# Side-chain mutations in a minibinder against PuuR

A binder for this site on the HTH-type transcriptional regulator PuuR, from the Terrabacteria group, faces a mixed surface. Hydrophobic side chains project from helices, while neighbouring loops present backbone groups and polar or charged residues. Covering the first kind of surface is generally favorable, but covering the second strips away water whose hydrogen bonds need replacing. A minibinder of 64 residues has to manage both while keeping its own fold.

Target sequence: MNRASSPTETGIGARLRHIRKAQGLTLEQLAKRSGLDKSFLSRLEREAAAASVASLLKVCAALGIQPGVLFEAPKTRLVRKDEAVAAHFGGVGVQDHILSRGLDGEVMVLRTEIAPGGHGGEEPYRFPANTDFITVLKGQLTVWVAEEEYRLGPGDSLTFSGRDPHTWRNPGPTPTVVIWVLCPAP

Starting binder sequence: MIYKVHIEIKKDGKIEEHNLIMTKNQLKNFKEYLESLKGVEFSEVLDEIGDEVKIDVDEDGANK

All structures and outcomes here are computed, so each verdict rests on a prediction rather than an experiment. Every trial starts from the best design so far and is compared with it, and all mutations are in the binder.

## Trial 1: E59V

With E59V, predicted binding is reduced. The binder's E59 sits in a loop, where it lies against target S52 and V53 and hydrogen-bonds to the backbone of V53. Valine is shorter, has no side-chain acceptor and makes no lasting contact with the target.

Elsewhere, binder I21 gains a backbone hydrogen bond to target Q66 and binder Y33 reaches target L56, while binder Q26 loses touch with target F71. The gains apparently fail to make up for the missing loop anchor, and E59 stays.

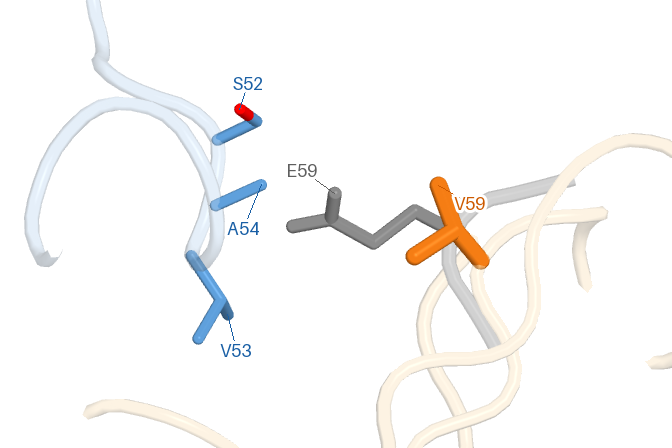
E59V beside target S52, V53 and A54, with the old side chain in gray, the new one in orange and target residues in blue. These views use one predicted model apiece and draw its polar contacts as dashes; the text goes by what most predictions agree on, which may be fewer bonds.

## Trial 2: S36N and K64Q

Together, S36N and K64Q are predicted to be advantageous. Position 36, in the binder's first helix, has no persistent target contact as either serine or asparagine. The visible change is at the C-terminus, where K64 is not engaged but Q64 rests against target F40 and forms backbone-mediated hydrogen bonds with target S52 and S55, including a main-chain pairing with S52.

A neutral amide may settle here more easily than a charged lysine. The contacts point to K64Q, although neither mutation is tested alone. Both are carried forward.

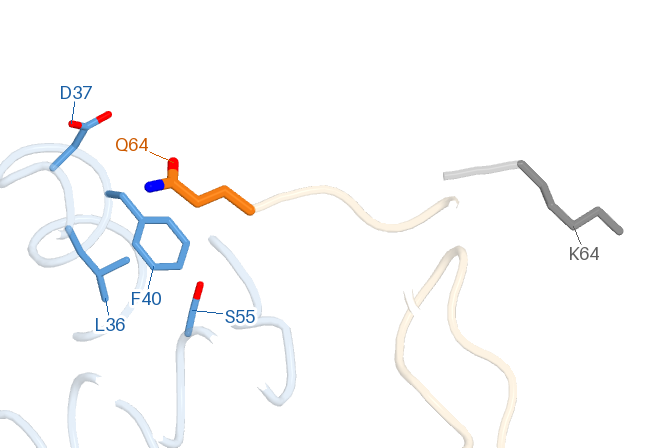
K64Q near target L36, D37, F40 and S55, with the old binder laid onto the new pose.

## Trial 3: Q26Y and Q64F

Predicted binding is greatly reduced by Q26Y with Q64F. In the best design so far, Q26 in the binder's first helix touches target G68, F71 and E72, and hydrogen-bonds to E72 and the G68 backbone. Binder Q64 holds the tail against target F40, S52 and S55.

The variant cannot be placed reliably on the target, so its contacts are unknown. Bulky rings may fit poorly where the glutamines sit among polar groups, but the blame cannot be divided between them. Neither is kept.

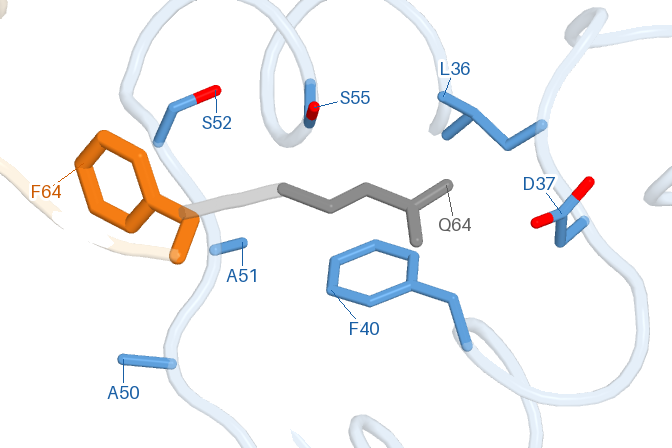
Q64F among target residues including D37, F40, S52 and S55.

## Trial 4: F30T

F30T is predicted to be severely damaging. Binder F30, in the first helix, meets target F71 in a contact between aromatic residues. With threonine there, no dependable bound arrangement emerges. A small, polar, β-branched residue offers much less hydrophobic surface and is less suited to a helix, so both the interface and the local fold may suffer. F30 remains.

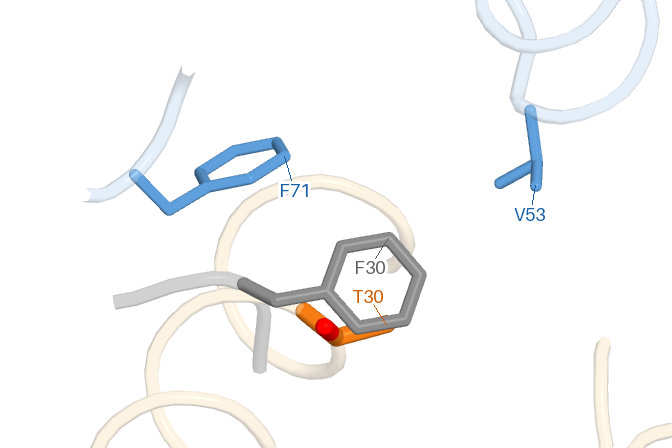
F30T with target V53 and F71, the variant laid onto the earlier design's pose.

## Trial 5: F30Y, E59Y and Q64I

Combining F30Y, E59Y and Q64I leaves predicted binding sharply reduced. Beforehand, binder F30 contacts target F71, binder E59 hydrogen-bonds to the backbone of target V53 and A54, and binder Q64 engages target F40, S52 and S55.

The variant's position on the target is too uncertain to interpret. Losing the glutamate plausibly contributes, given trial 1, but the added hydroxyl at 30 and the branched side chain at 64 could matter too. All three mutations are dropped.

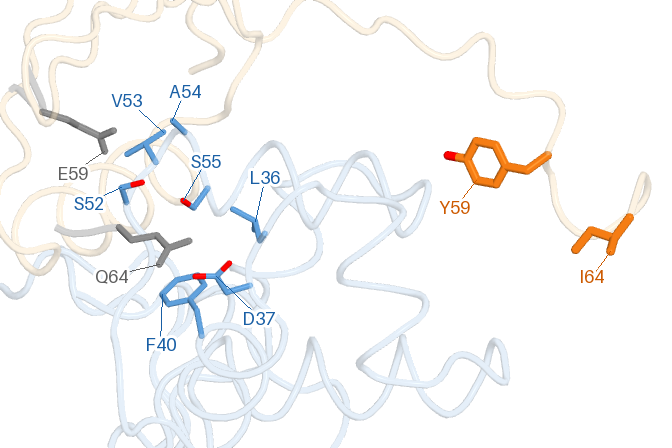
Q64I and E59Y near target F40, S52, V53, A54 and S55, the variant laid onto the earlier design's pose.

## Trial 6: Y33L

On its own, Y33L is predicted to be highly damaging. Y33, in the binder's first helix, has a double role: its ring lies against target I12, L56 and F71, and its hydroxyl hydrogen-bonds to the backbone of target A51.

The leucine variant yields no trustworthy model of the complex. Leucine is hydrophobic but lacks the reach, the ring and the hydroxyl, and this trial cannot say which loss matters most. Y33 is retained.

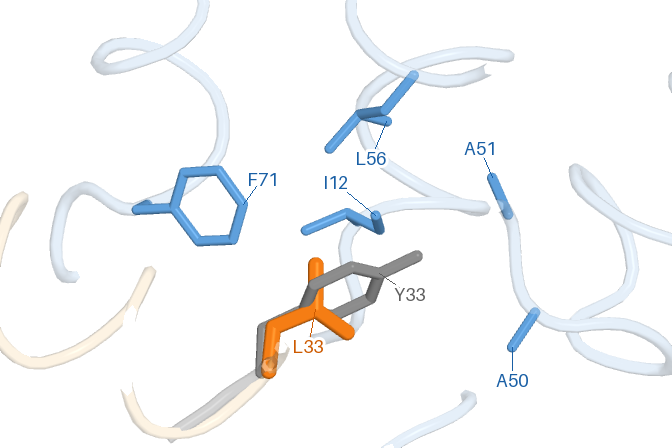
Y33L with target I12, A50, A51, L56 and F71, the variant laid onto the earlier design's pose.

## Trial 7: F30L

Predicted binding is reduced with F30L. Like the phenylalanine it replaces, binder L30 touches target F71, and the penalty is milder than for threonine. This suggests that a sizeable hydrophobic side chain does part of the job, while a broad, flat ring fills the space better. The best design so far keeps F30.

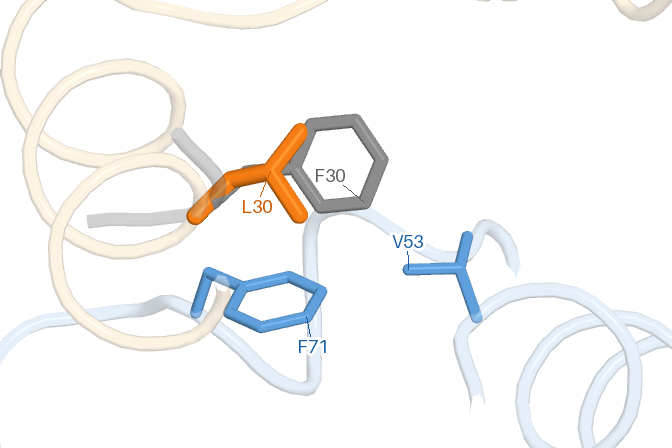
F30L next to target V53 and F71.

## Trial 8: H18D, L20F and N29R

With H18D, L20F and N29R together, predicted binding is improved. On the binder's second strand, H18 lies against target L57, whereas D18 only grazes it. Nearby, binder L20 contacts target P67, and the larger F20 spans both P67 and L57. Binder M22 also gains contact with P67.

In the first helix, binder R29 gives up the hydrogen bond that N29 makes to the backbone of target F71, but it still touches F71 and extends to target A73. Broader packing may outweigh the lost bond, though no single mutation can be credited. All three are carried forward.

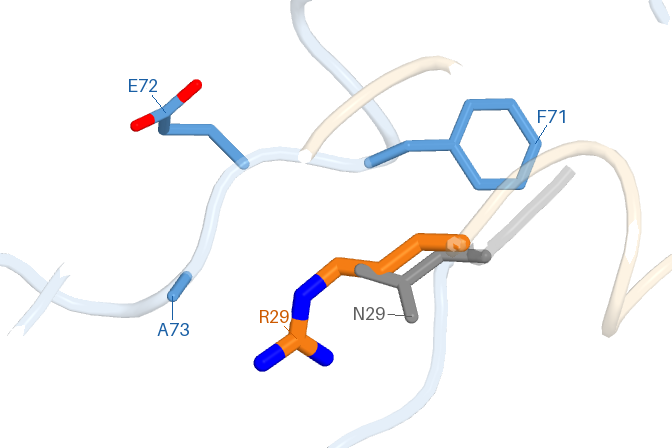
N29R alongside target F71, E72 and A73.

## Trial 9: L34M

L34M is predicted to be advantageous. From the binder's first helix, L34 scarcely reaches target V53, while M34 settles against it. Binder L37 also comes into contact with target S52. Methionine's longer, unbranched side chain probably closes a small gap without bringing a strongly polar group to the valine. M34 joins the best design so far.

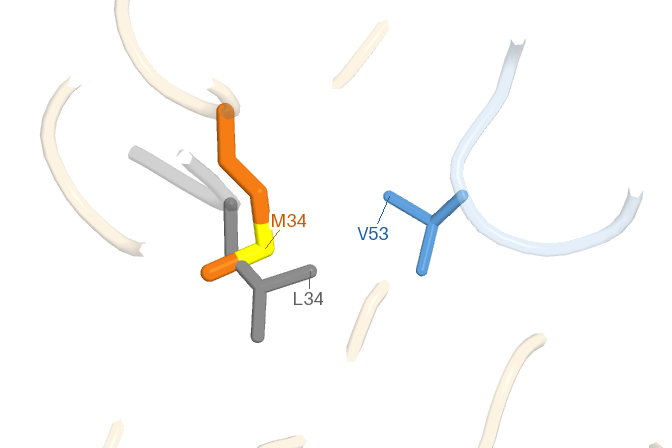
L34M beside target V53.

## Trial 10: I9K and F20Q

The pair I9K and F20Q leaves predicted binding greatly reduced. Both positions keep their partners: K9, on the binder's first strand, meets target V53, A54 and L57 as isoleucine does, and Q20 meets target P67, by now F20's only steady partner. Binder D18 gains contact with target L57, but binder I21 loses its backbone hydrogen bond to target Q66, and binder M22 leaves target P67 and G68.

Keeping the same neighbours does not guarantee a chemical match. Charged and polar groups probably pay to shed water against this nonpolar patch and receive little in return. The two effects are not separated, and both mutations are discarded.

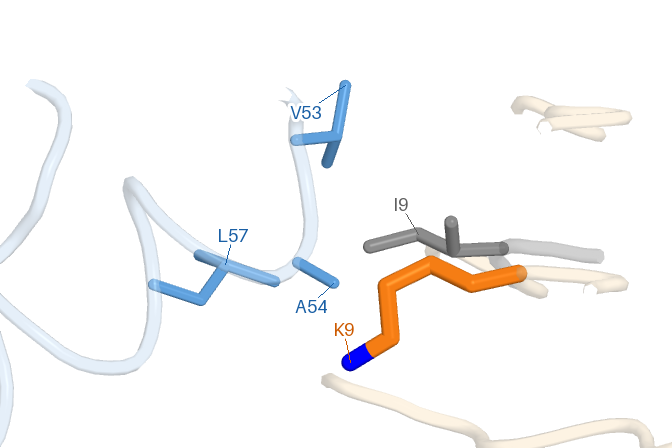
I9K with target V53, A54 and L57.

## Trial 11: F30I

F30I is predicted to be damaging. At this stage binder F30 bridges target V53 and F71, whereas I30 reaches only F71. Binder M22 also loses target P67 and G68, and binder Q26 loses F71. As with leucine, hydrophobic character alone seems insufficient, and the smaller, branched shape may disturb neighbouring packing. F30 stays in place.

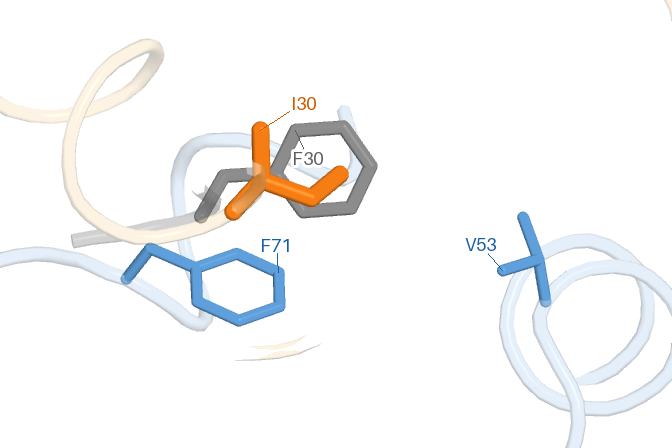
F30I near target V53 and F71.

## Trial 12: T23H

Predicted binding is essentially unchanged by T23H. Binder T23, on the second strand, touches and hydrogen-bonds to target D104, while H23 has no stable contact with the target. The bond apparently adds little, perhaps because water can satisfy the aspartate about as well. The mutation brings no predicted gain, so T23 is kept.

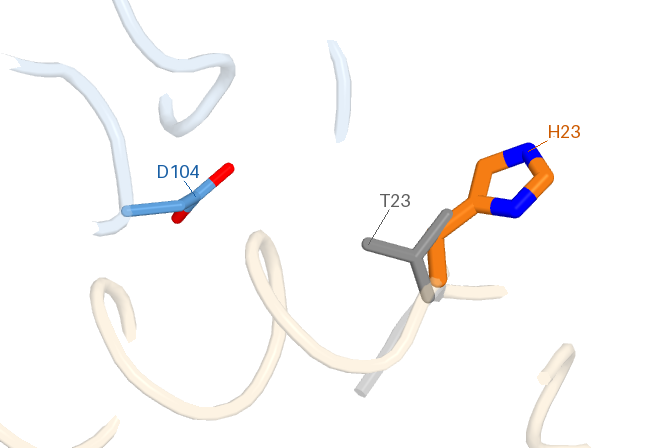
T23H and target D104.

## Trial 13: M22F and F30Y

M22F with F30Y is predicted to be strongly damaging. Binder M22, on the second strand, contacts target P67, G68 and F71, but F22 keeps only P67 and G68. Binder Y30 retains target F71 and loses the contact that F30 makes with target V53.

Both residues grow, yet each loses a partner. A rigid ring may not follow the surface as methionine does, and the tyrosine hydroxyl may be unwelcome in a nonpolar space. F30Y appears only alongside other mutations, so its own cost is uncertain. Neither change is adopted.

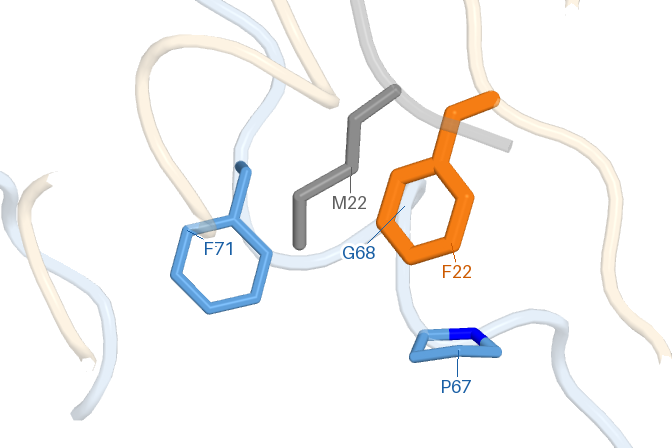
M22F beside target P67, G68 and F71.

## Trial 14: Q26V and V57F

With Q26V and V57F, predicted binding is much reduced. Binder V26 still lies against target G68, F71 and E72, but cannot make glutamine's hydrogen bonds to E72 and the G68 backbone. On the binder's fourth strand, F57 touches target V53 just as V57 does, so its extra bulk finds no new partner.

Binder F20 gains target Q66, while binder I21 loses its backbone bond to that residue. Binder M22 and N25 also lose target P67 and D104, respectively. Missing hydrogen bonds, crowding at 57, or both could be responsible, and the pair is set aside.

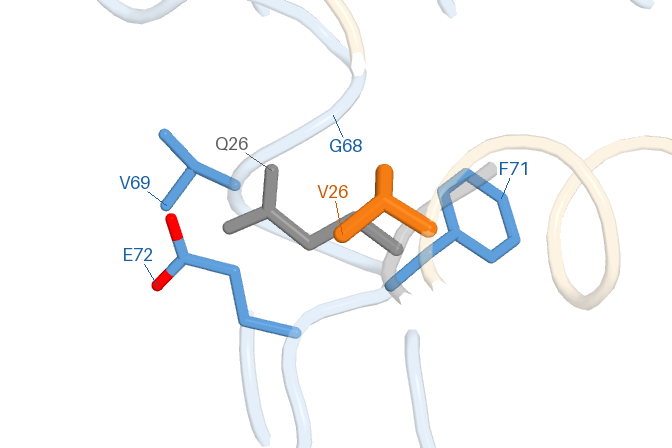
Q26V with target G68, V69, F71 and E72.

## Trial 15: Q26F

Q26F alone is predicted to be severely damaging. Binder F26 rests on target P67, G68 and F71, but glutamine's hydrogen bonds to target G68 and E72 are gone. Binder M22 loses P67 and G68, possibly displaced by the ring, and binder I21 loses its backbone bond to target Q66.

A new hydrogen bond from binder T23 to target E72 and a contact between binder Q64 and target L36 do not compensate. This isolated change suggests that position 26 needs glutamine's amide and slender shape, which also fits the tyrosine and valine variants. Q26 is retained.

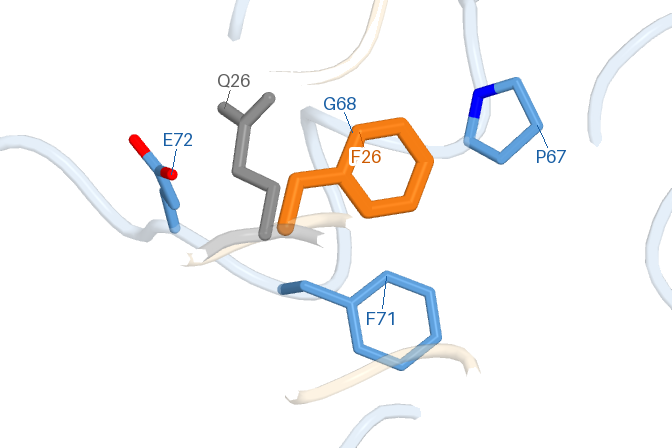
Q26F near target P67, G68, F71 and E72, with the old binder laid onto the new pose.

## The final design

The overall best is the design from trial 9, carrying H18D, L20F, N29R, L34M, S36N and K64Q. Its predicted binding is greatly improved over the start, and its interface is modelled with confidence.

Final binder sequence: MIYKVHIEIKKDGKIEEDNFIMTKNQLKRFKEYMENLKGVEFSEVLDEIGDEVKIDVDEDGANQ

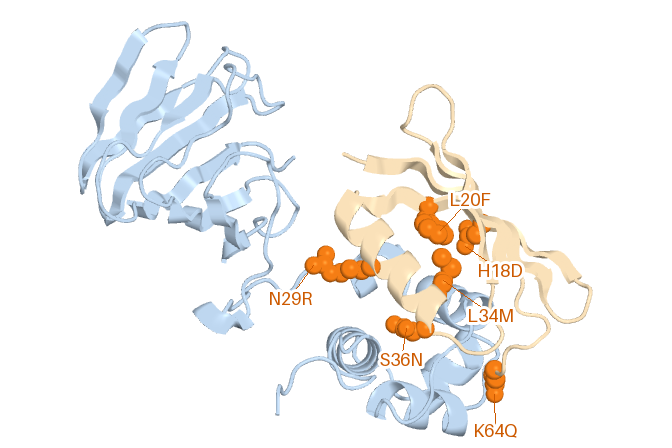
The whole final complex, with the target in pale blue, the binder in pale orange and the side chains that differ from the start as orange spheres.

## What this target wants from a binder

The predictions favor a closely fitted hydrophobic cover over target V53, L57, P67 and F71. At its centre, binder position 30 does best as phenylalanine, and 33 as a tyrosine that also bonds to the target A51 backbone. Methionine is preferred to leucine at 34. Binder I9, F20, M22 and V57 complete the cover, although they are varied only in combinations.

Around this patch, the predictions favor polar residues that engage the target backbone: binder Q26 at target G68, with a further bond to E72, and binder E59 at target V53 and A54. Binder Q64 appears to help secure the tail near target F40, S52 and S55, while the bond from binder T23 to target D104 seems dispensable.

The clearest changes to avoid are shrinking the aromatic residues at 30 and 33 and replacing the hydrogen-bonding side chains at 26 and 59 with hydrophobic ones. With less certainty, the predictions also disfavor charged or polar residues at 9 and 20, and added bulk at 22, 30, 57 and 64.